The target was an HPt domain-containing protein from unclassified Acidobacteriota.

Target sequence: MGDMSAIVTEFIEEGNEKADQVERHLIQLEKNPGSRELLAEVFRAMHTIKGATSFLGFTKLCALTHTGESLLVPLRDGTLVTNQEIISALLSLVDAVREILTEIAATGQEGSKDYTALMSTLTQLRKPY

Starting minibinder sequence: MKKLTKKEKRIKEYFKPLGDYKKKKGLIKSKEDYEFEEELFIKYFVKLEDKIIKKNIKKVIKQ

Computed backbone of the complex, before any changes:
Amino acid sequence: MGDMSAIVTEFIEEGNEKADQVERHLIQLEKNPGSRELLAEVFRAMHTIKGATSFLGFTKLCALTHTGESLLVPLRDGTLVTNQEIISALLSLVDAVREILTEIAATGQEGSKDYTALMSTLTQLRKPY
Amino acid sequence: MKKLTKKEKRIKEYFKPLGDYKKKKGLIKSKEDYEFEEELFIKYFVKLEDKIIKKNIKKVIKQ
């Protein structure tokens, strides 16, 4: 018994693995910001985390990963140019994902920390200039 | 065509109301995204009893 518990545990493990993967690729992007391969890998990892959050009812994490995804689409498509400000904001998003996953692991809930400022930053960075 | 077990076919059917809800909310915008989320849903929920899956879907949609 505890099948939902086991699935949540599996999600947390996969979520942390994908967060680590995203962080490694973002660091590589600092040295190669035009790499569409790295951007596609980051997008795919974020997409996987987001997809599972909606089935499990983790709405805060879903909103965060959705916001990150929305920034990653034009980066992957080449209509927005990757720069250090974007990479730093995405690294902050990875930190936020980890914080929420830690809260879920400890309490079963996403915690009460407010990520509105981070989501606003990510949304503003989508605007081409 | 992918061959799904009987349980996987039931879980695919259970996904439809959630997928439709997400389309209405603008959370799924392409056929490719729908199919990806459907596959992921089946992957996570194939090990659960149907009653638990249905209860979870109702909770998510009510939010």

All structures and changes in binding described here came from prediction, and none was measured.

Trial 1 applied Phe15Ile + Leu40His + Tyr44Phe + Leu48Ser to the starting binder, which served as the working design. Phe15 sat in helix 1, Leu40 and Tyr44 in helix 2, and Leu48 in the following loop. None had assignable contacts, because the starting binder could not be placed reliably on the target. The variant ranked worse and was dropped. Its placement was also uncertain. Trading two leucines for polar residues may have removed useful nonpolar surface, but no single swap could be blamed.

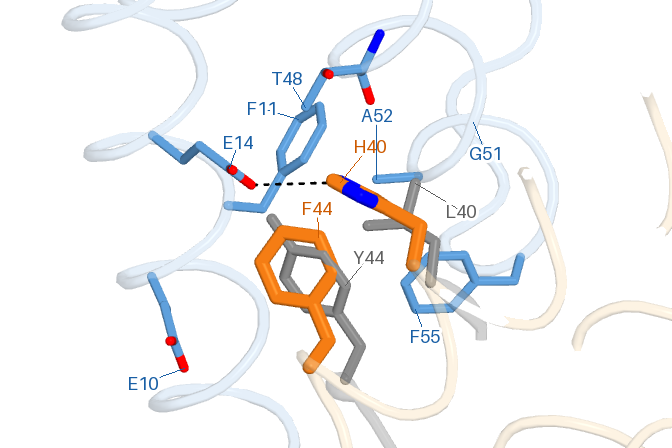
Binder swaps Tyr44Phe and Leu40His near target Phe11, Glu14, Thr48 and Phe55, with old side chains in gray, new ones in orange and target residues in blue. Throughout, dashed lines are the polar contacts of just the one model drawn; a bond that most other predictions lack is treated as absent in the text.

Trial 2 changed four helix 2 residues, all without known partners, through Phe36Ser + Leu40Ser + Lys43Tyr + Tyr44Leu. Predicted affinity was lower, so the working design stayed as it was. No clear binding mode emerged. Serine is much smaller and more polar than phenylalanine or leucine, so the helix may have had less to bury against the target.

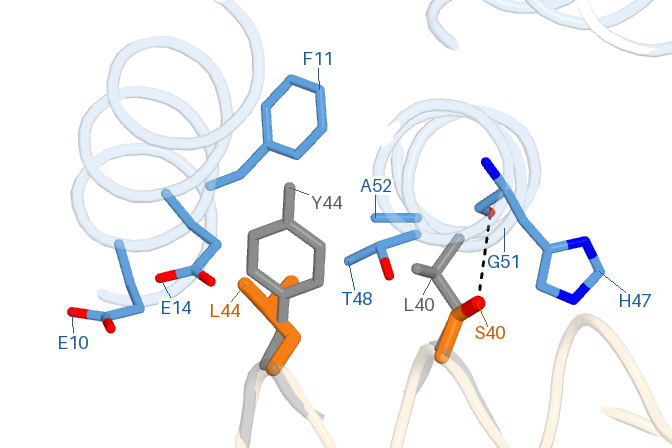
Binder swaps Tyr44Leu and Leu40Ser near target Phe11, Glu14, His47 and Thr48, with the old binder overlaid on the new pose.

Trial 3 combined Leu40Met + Phe41Thr + Tyr44Phe + Leu48Phe in helix 2 and the adjoining loop, where the original contacts were undefined. The set was predicted to be deleterious and was discarded. It gave no dependable interface to explain the loss.

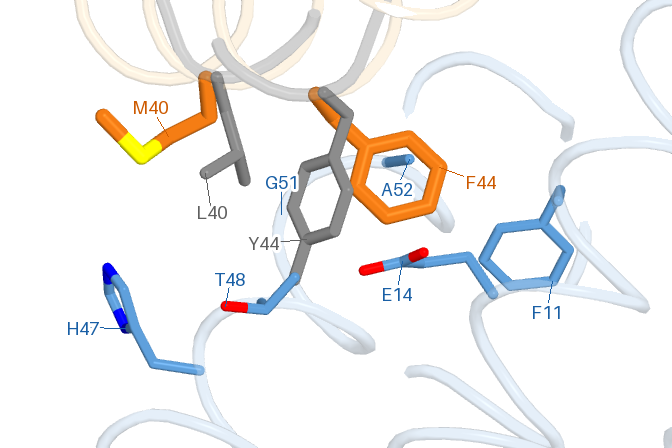
Binder swaps Tyr44Phe and Leu40Met beside target Phe11, Glu14, Thr48 and Ala52, with the old binder superimposed on the new pose.

In trial 4, Phe41Leu + Lys43Gly + Leu48Phe + Gln63Met altered helix 2, the loop and the binder's last residue, again with no established contacts to go on. This variant ranked worse and was set aside. Its position on the target remained unresolved. Glycine tends to destabilize helices, which made Lys43Gly one plausible cause, though it was not tested alone.

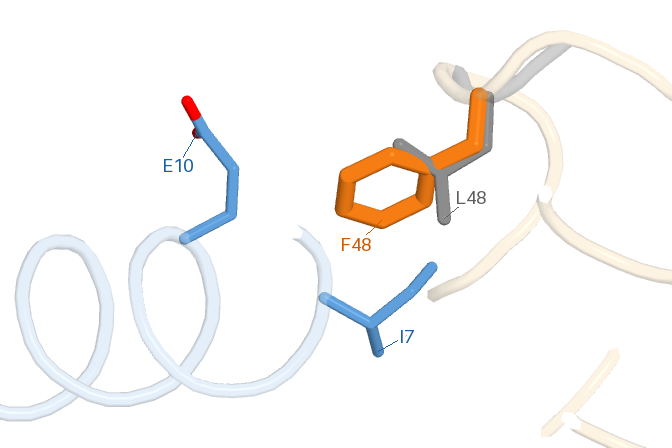
Binder swap Leu48Phe near target Ile7 and Glu10, with the old binder overlaid on the new pose.

Trial 5 made the single swap Glu37Phe, replacing an acidic helix 2 residue whose partners were unknown. Predicted affinity was about the same, and the swap was not kept. The variant did take up a defined position, with Phe37 against target His47, Lys50, Gly51 and Phe55. The ring apparently fitted there, but a clearer structure did not bring a better rank.

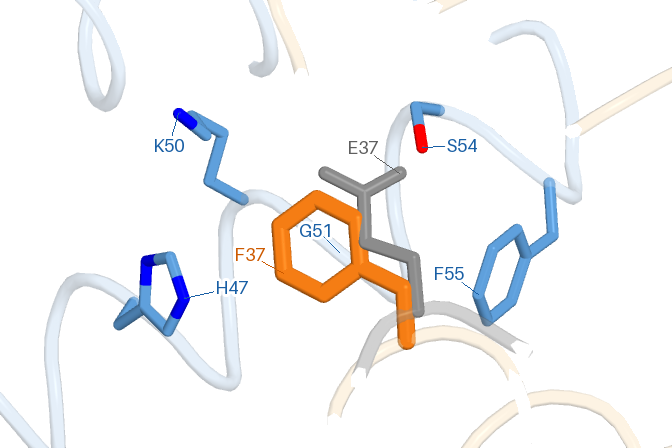
Binder swap Glu37Phe among target His47, Lys50, Gly51, Ser54 and Phe55.

Trial 6 isolated Leu48Phe, at the loop leucine that had no assigned contacts. It was predicted to be neutral and was not adopted. The binder again lacked a reliable placement. Since this swap did little alone, the losses in trials 3 and 4 probably came from the other swaps or from the combinations.

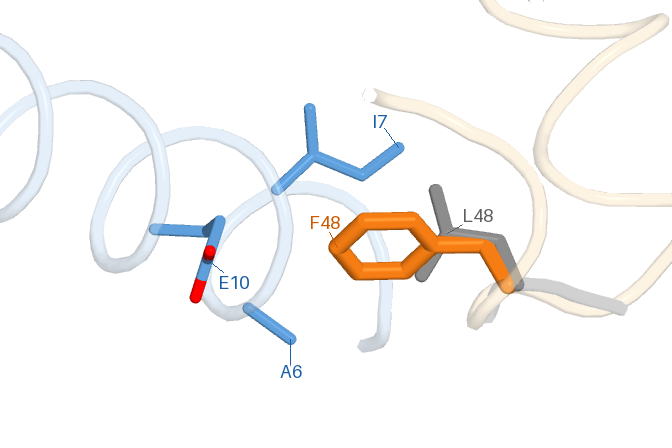
Binder swap Leu48Phe beside target Ala6, Ile7 and Glu10, with the old binder superimposed on the new pose.

Trial 7 moved to helix 3 with Val60Lys, exchanging a small nonpolar residue of unknown role for a long, charged one. The variant ranked worse, leaving the working design unchanged. Neither version gave a trustworthy complex, so contacts could not explain the result.

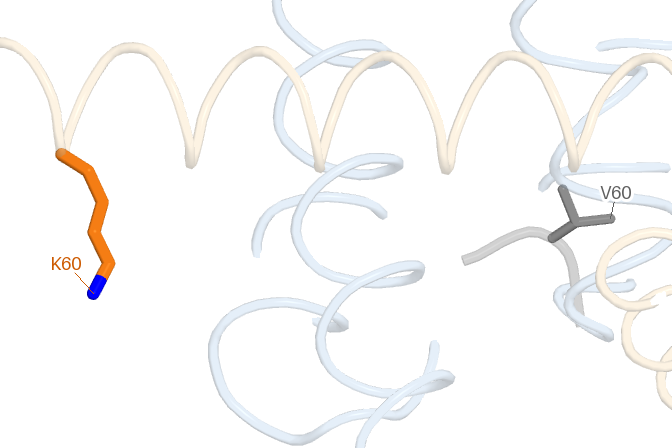
Binder swap Val60Lys, with no target residue close enough to be drawn.

Trial 8 tested Leu40Ile in helix 2, where the leucine's partners were still undefined. Predicted affinity hardly moved, and leucine was retained. The binding mode stayed uncertain. Isoleucine preserves the size and nonpolar character of leucine, which may be why it was tolerated.

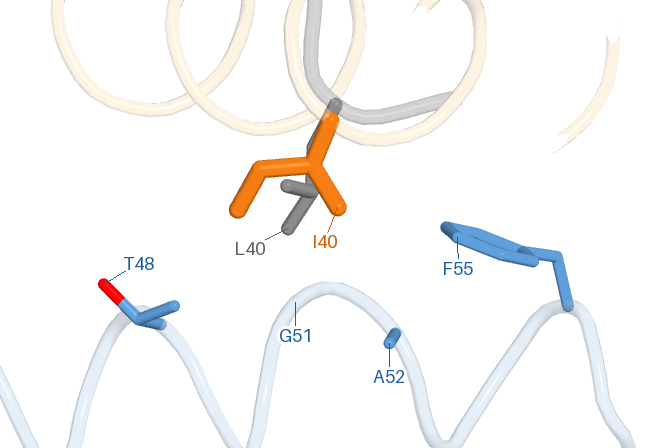
Binder swap Leu40Ile near target Thr48, Gly51, Ala52 and Phe55.

Trial 9 lengthened a helix 3 side chain by one methylene group through Asn56Gln. The asparagine had no contacts that could be trusted. The swap was predicted to be beneficial, and this variant became the working design. The binder now had a defined position, in which Gln56 rested against target Met4 and hydrogen-bonded to the backbone of target Phe55 and Leu56. The extra length probably let the amide reach main-chain groups that asparagine could not reach as well.

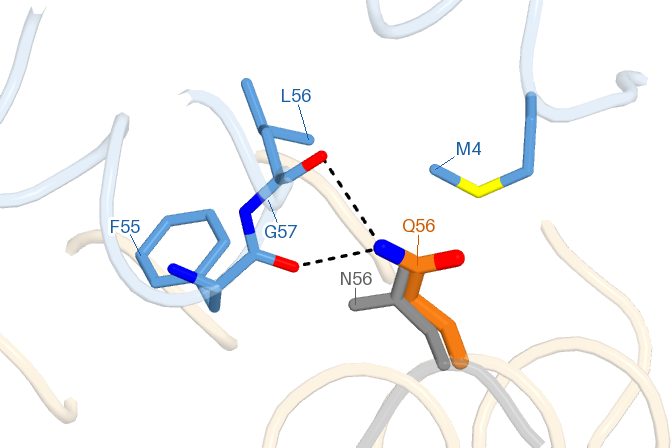
Binder swap Asn56Gln with target Met4, Phe55, Leu56 and Gly57.

Trial 10 introduced Lys22Leu in helix 1, where the lysine lay against target Ser54 and formed a hydrogen bond with it. The variant ranked far better and became the working design. Leu22 still touched Ser54, without the hydrogen bond. In the nearby loop, binder Leu27 gained a backbone hydrogen bond to target Lys50 and packing against target Cys62 and His66. Meanwhile, binder Asp33 lost its hydrogen bond to target His47, and binder Phe45 lost contact with target Ile7 and Leu56.

A likely explanation was that leucine was easier to bury than a charged lysine, which must give up favorable interactions with water, and that it let the loop settle onto the target. A side chain that makes a hydrogen bond can therefore still be worth replacing.

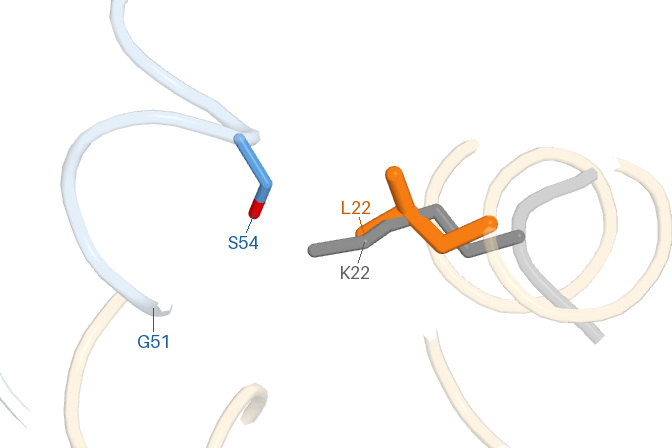
Binder swap Lys22Leu beside target Gly51 and Ser54.

Trial 11 applied Leu18Tyr + Leu22His + Phe36Asn + Phe41Met across helices 1 and 2. Binder Leu18 and Phe41 had touched target Phe55, Leu22 had touched target Ser54, and Phe36 had covered target His47 and Thr48. Predicted affinity was far lower, and the set was rejected. The binder no longer had a dependable position. Reshaping four nonpolar contacts at once, three of them with more polar groups, probably disrupted the face that met the target, although the share of each swap was unknown.

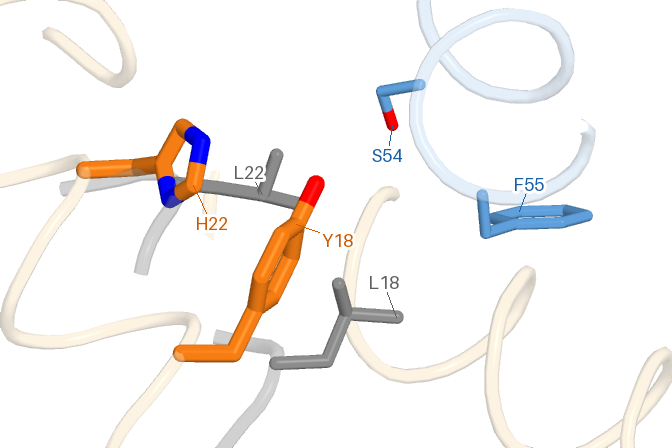
Binder swaps Leu18Tyr and Leu22His near target Ser54 and Phe55, with the variant overlaid on the earlier design's pose.

Trial 12 tested Glu37Phe in the current working design, where the glutamate contacted target Gly51 and Phe55 and hydrogen-bonded to target Ser54. The swap was again predicted to be neutral and was not carried forward. Phe37 lay against target His47, Lys50 and Gly51. Binder Leu27 gained packing on target Lys50, binder Asp33 recovered its hydrogen bond to target His47, and binder Phe45 regained target Leu56, while binder Leu18 lost target Phe55. The added contacts may have roughly balanced the lost hydrogen bond and packing.

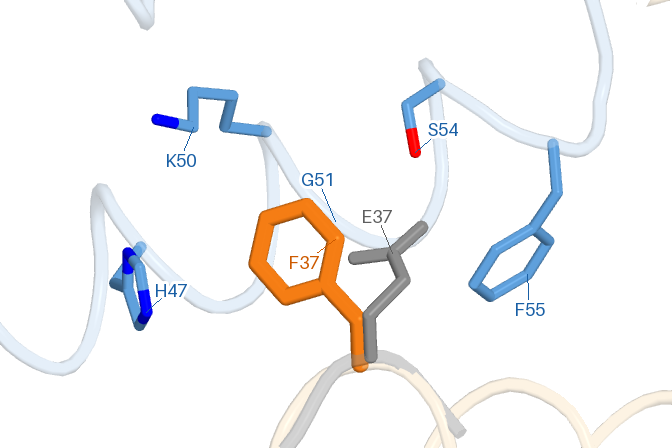
Binder swap Glu37Phe shown with target His47, Lys50, Gly51, Ser54 and Phe55.

Trial 13 combined Phe36Tyr + Glu37Trp + Tyr44Phe + Gln56Phe. In helix 2, Phe36 had met target His47 and Thr48, Glu37 had met target Gly51, Ser54 and Phe55, and Tyr44 had nestled among target Ile7, Glu10, Phe11, Ala52 and Phe55. In helix 3, Gln56 had touched target Met4 and bonded to the target backbone. The variant ranked far worse and was discarded. No reliable complex remained. Phenylalanine could not make the side-chain hydrogen bonds of Gln56, and the added bulk in helix 2 may have crowded the interface, but the trial did not separate these possibilities.

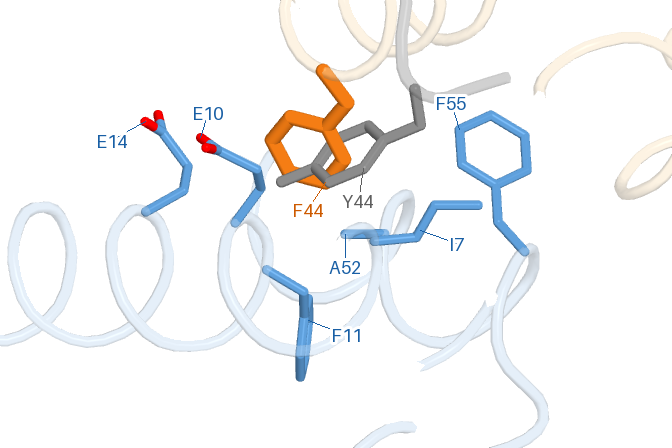
Binder swap Tyr44Phe among target Ile7, Glu10, Phe11, Glu14, Ala52 and Phe55.

Trial 14 brought together Pro17Leu + Glu37Phe + Glu49Ser + Ile52Leu. Pro17 in helix 1 and Glu49 in the loop had no persistent contact with the target. Glu37 had engaged target Gly51, Ser54 and Phe55, and Ile52 in helix 3 had touched target Met4. Predicted affinity was higher, and all four swaps entered the working design.

Of the new residues, only Phe37 made steady contact, against target His47, Lys50, Gly51 and Phe55. Binder Phe15 and Leu22 gained packing on target Phe55, while binder Tyr44 and Val60 lost it. Binder Asp33 regained its hydrogen bond to target His47, and binder Leu48 lost contact with target Gly2. Because Glu37Phe alone had been neutral, the gain probably needed at least one of its companions. Removing a proline may have made helix 1 more regular, but no variant isolated that effect.

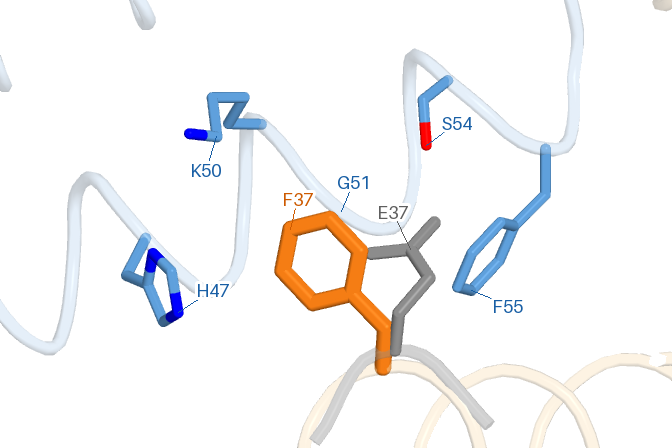
Binder swap Glu37Phe next to target His47, Lys50, Gly51, Ser54 and Phe55.

Trial 15 added a hydroxyl group through Phe45Tyr, on a helix 2 ring that had rested against target Met4, Ile7 and Phe55. The swap was predicted to be deleterious, so phenylalanine stayed. Tyr45 hydrogen-bonded to the backbone of target Phe55 and touched target Phe55 and Leu56, but no longer reached Met4 or Ile7. Binder Tyr44 and Val60 regained contact with target Phe55, whereas binder Phe15 and Leu22 lost it, and binder Asp33 lost its packing on target His47. Satisfying the hydroxyl may have drawn the ring out of a nonpolar site, at a cost that the new bond did not repay.

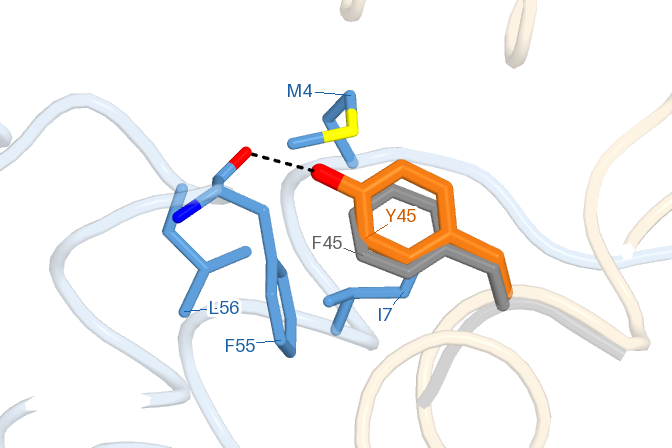
Binder swap Phe45Tyr with target Met4, Ile7, Phe55 and Leu56.

Trial 16 used Phe37Trp to enlarge the helix 2 ring that lay against target His47, Lys50, Gly51 and Phe55. The variant ranked worse and was not kept. Trp37 retained those partners and added hydrogen bonding to target His47, including its backbone. Binder Lys47 and Gln63 also gained hydrogen bonds to the backbone of target Gly2 and Gly57, respectively, while binder Leu22 lost contact with target Ser54. These contacts did not readily explain the loss, though the larger ring may have nudged helix 1 away from its preferred position.

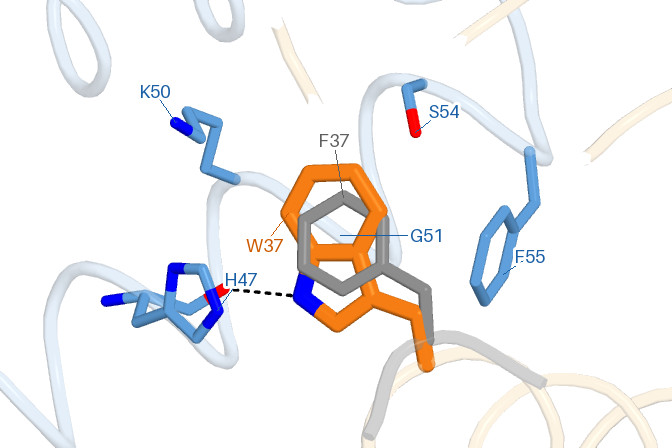
Binder swap Phe37Trp among target His47, Lys50, Gly51, Ser54 and Phe55.

The best design overall came from trial 14 and carried Pro17Leu + Lys22Leu + Glu37Phe + Glu49Ser + Ile52Leu + Asn56Gln. It ranked far better than the starting binder, and its interface was predicted with confidence.

Final minibinder sequence: MKKLTKKEKRIKEYFKLLGDYLKKKGLIKSKEDYEFFEELFIKYFVKLSDKLIKKQIKKVIKQ

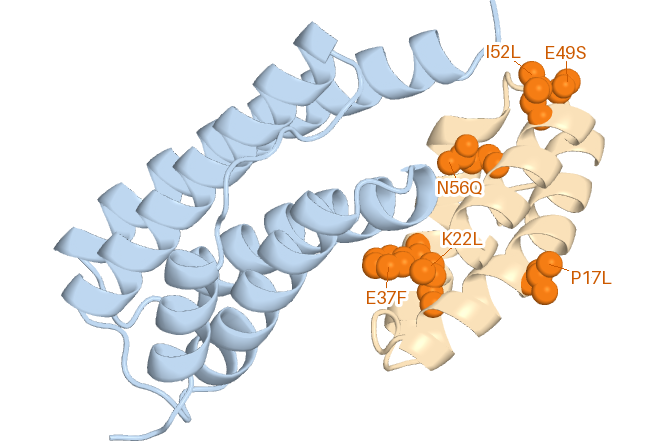
The whole final complex, with the target in pale blue, the binder in pale orange and side chains that differ from the start as orange spheres.

Against this target, the predictions favored a broad nonpolar face gathered around target Phe55, supplied by binder Phe15, Leu18, Leu22, Phe37, Leu40, Phe41 and Phe45. On one side, binder Phe36 covered target His47 and Thr48, and binder Leu27 reached target Lys50, Cys62 and His66. On the other, binder Phe45 and Leu48 met target Met4 and Ile7, while binder Tyr44 lay against target Ile7, Glu10, Phe11 and Ala52. Polar contacts completed the modelled interface. Binder Gln56 bonded to the backbone of target Phe55, binder Asp33 to target His47, and the backbone of binder Leu27 to target Lys50. Target Glu14 formed a hydrogen bond with binder Tyr44 and a salt bridge with binder Lys43.

The clearest predicted preferences in the binder, each resting on a single swap, were leucine over lysine at 22, glutamine over asparagine at 56, phenylalanine over tyrosine at 45, and phenylalanine over tryptophan at 37, where glutamate had done about as well as phenylalanine. The predictions disfavored lysine at binder position 60 in the starting design, as well as combinations that made the contact face more polar. They also argued against adding bulk or a hydrogen bond at the expense of existing nonpolar packing.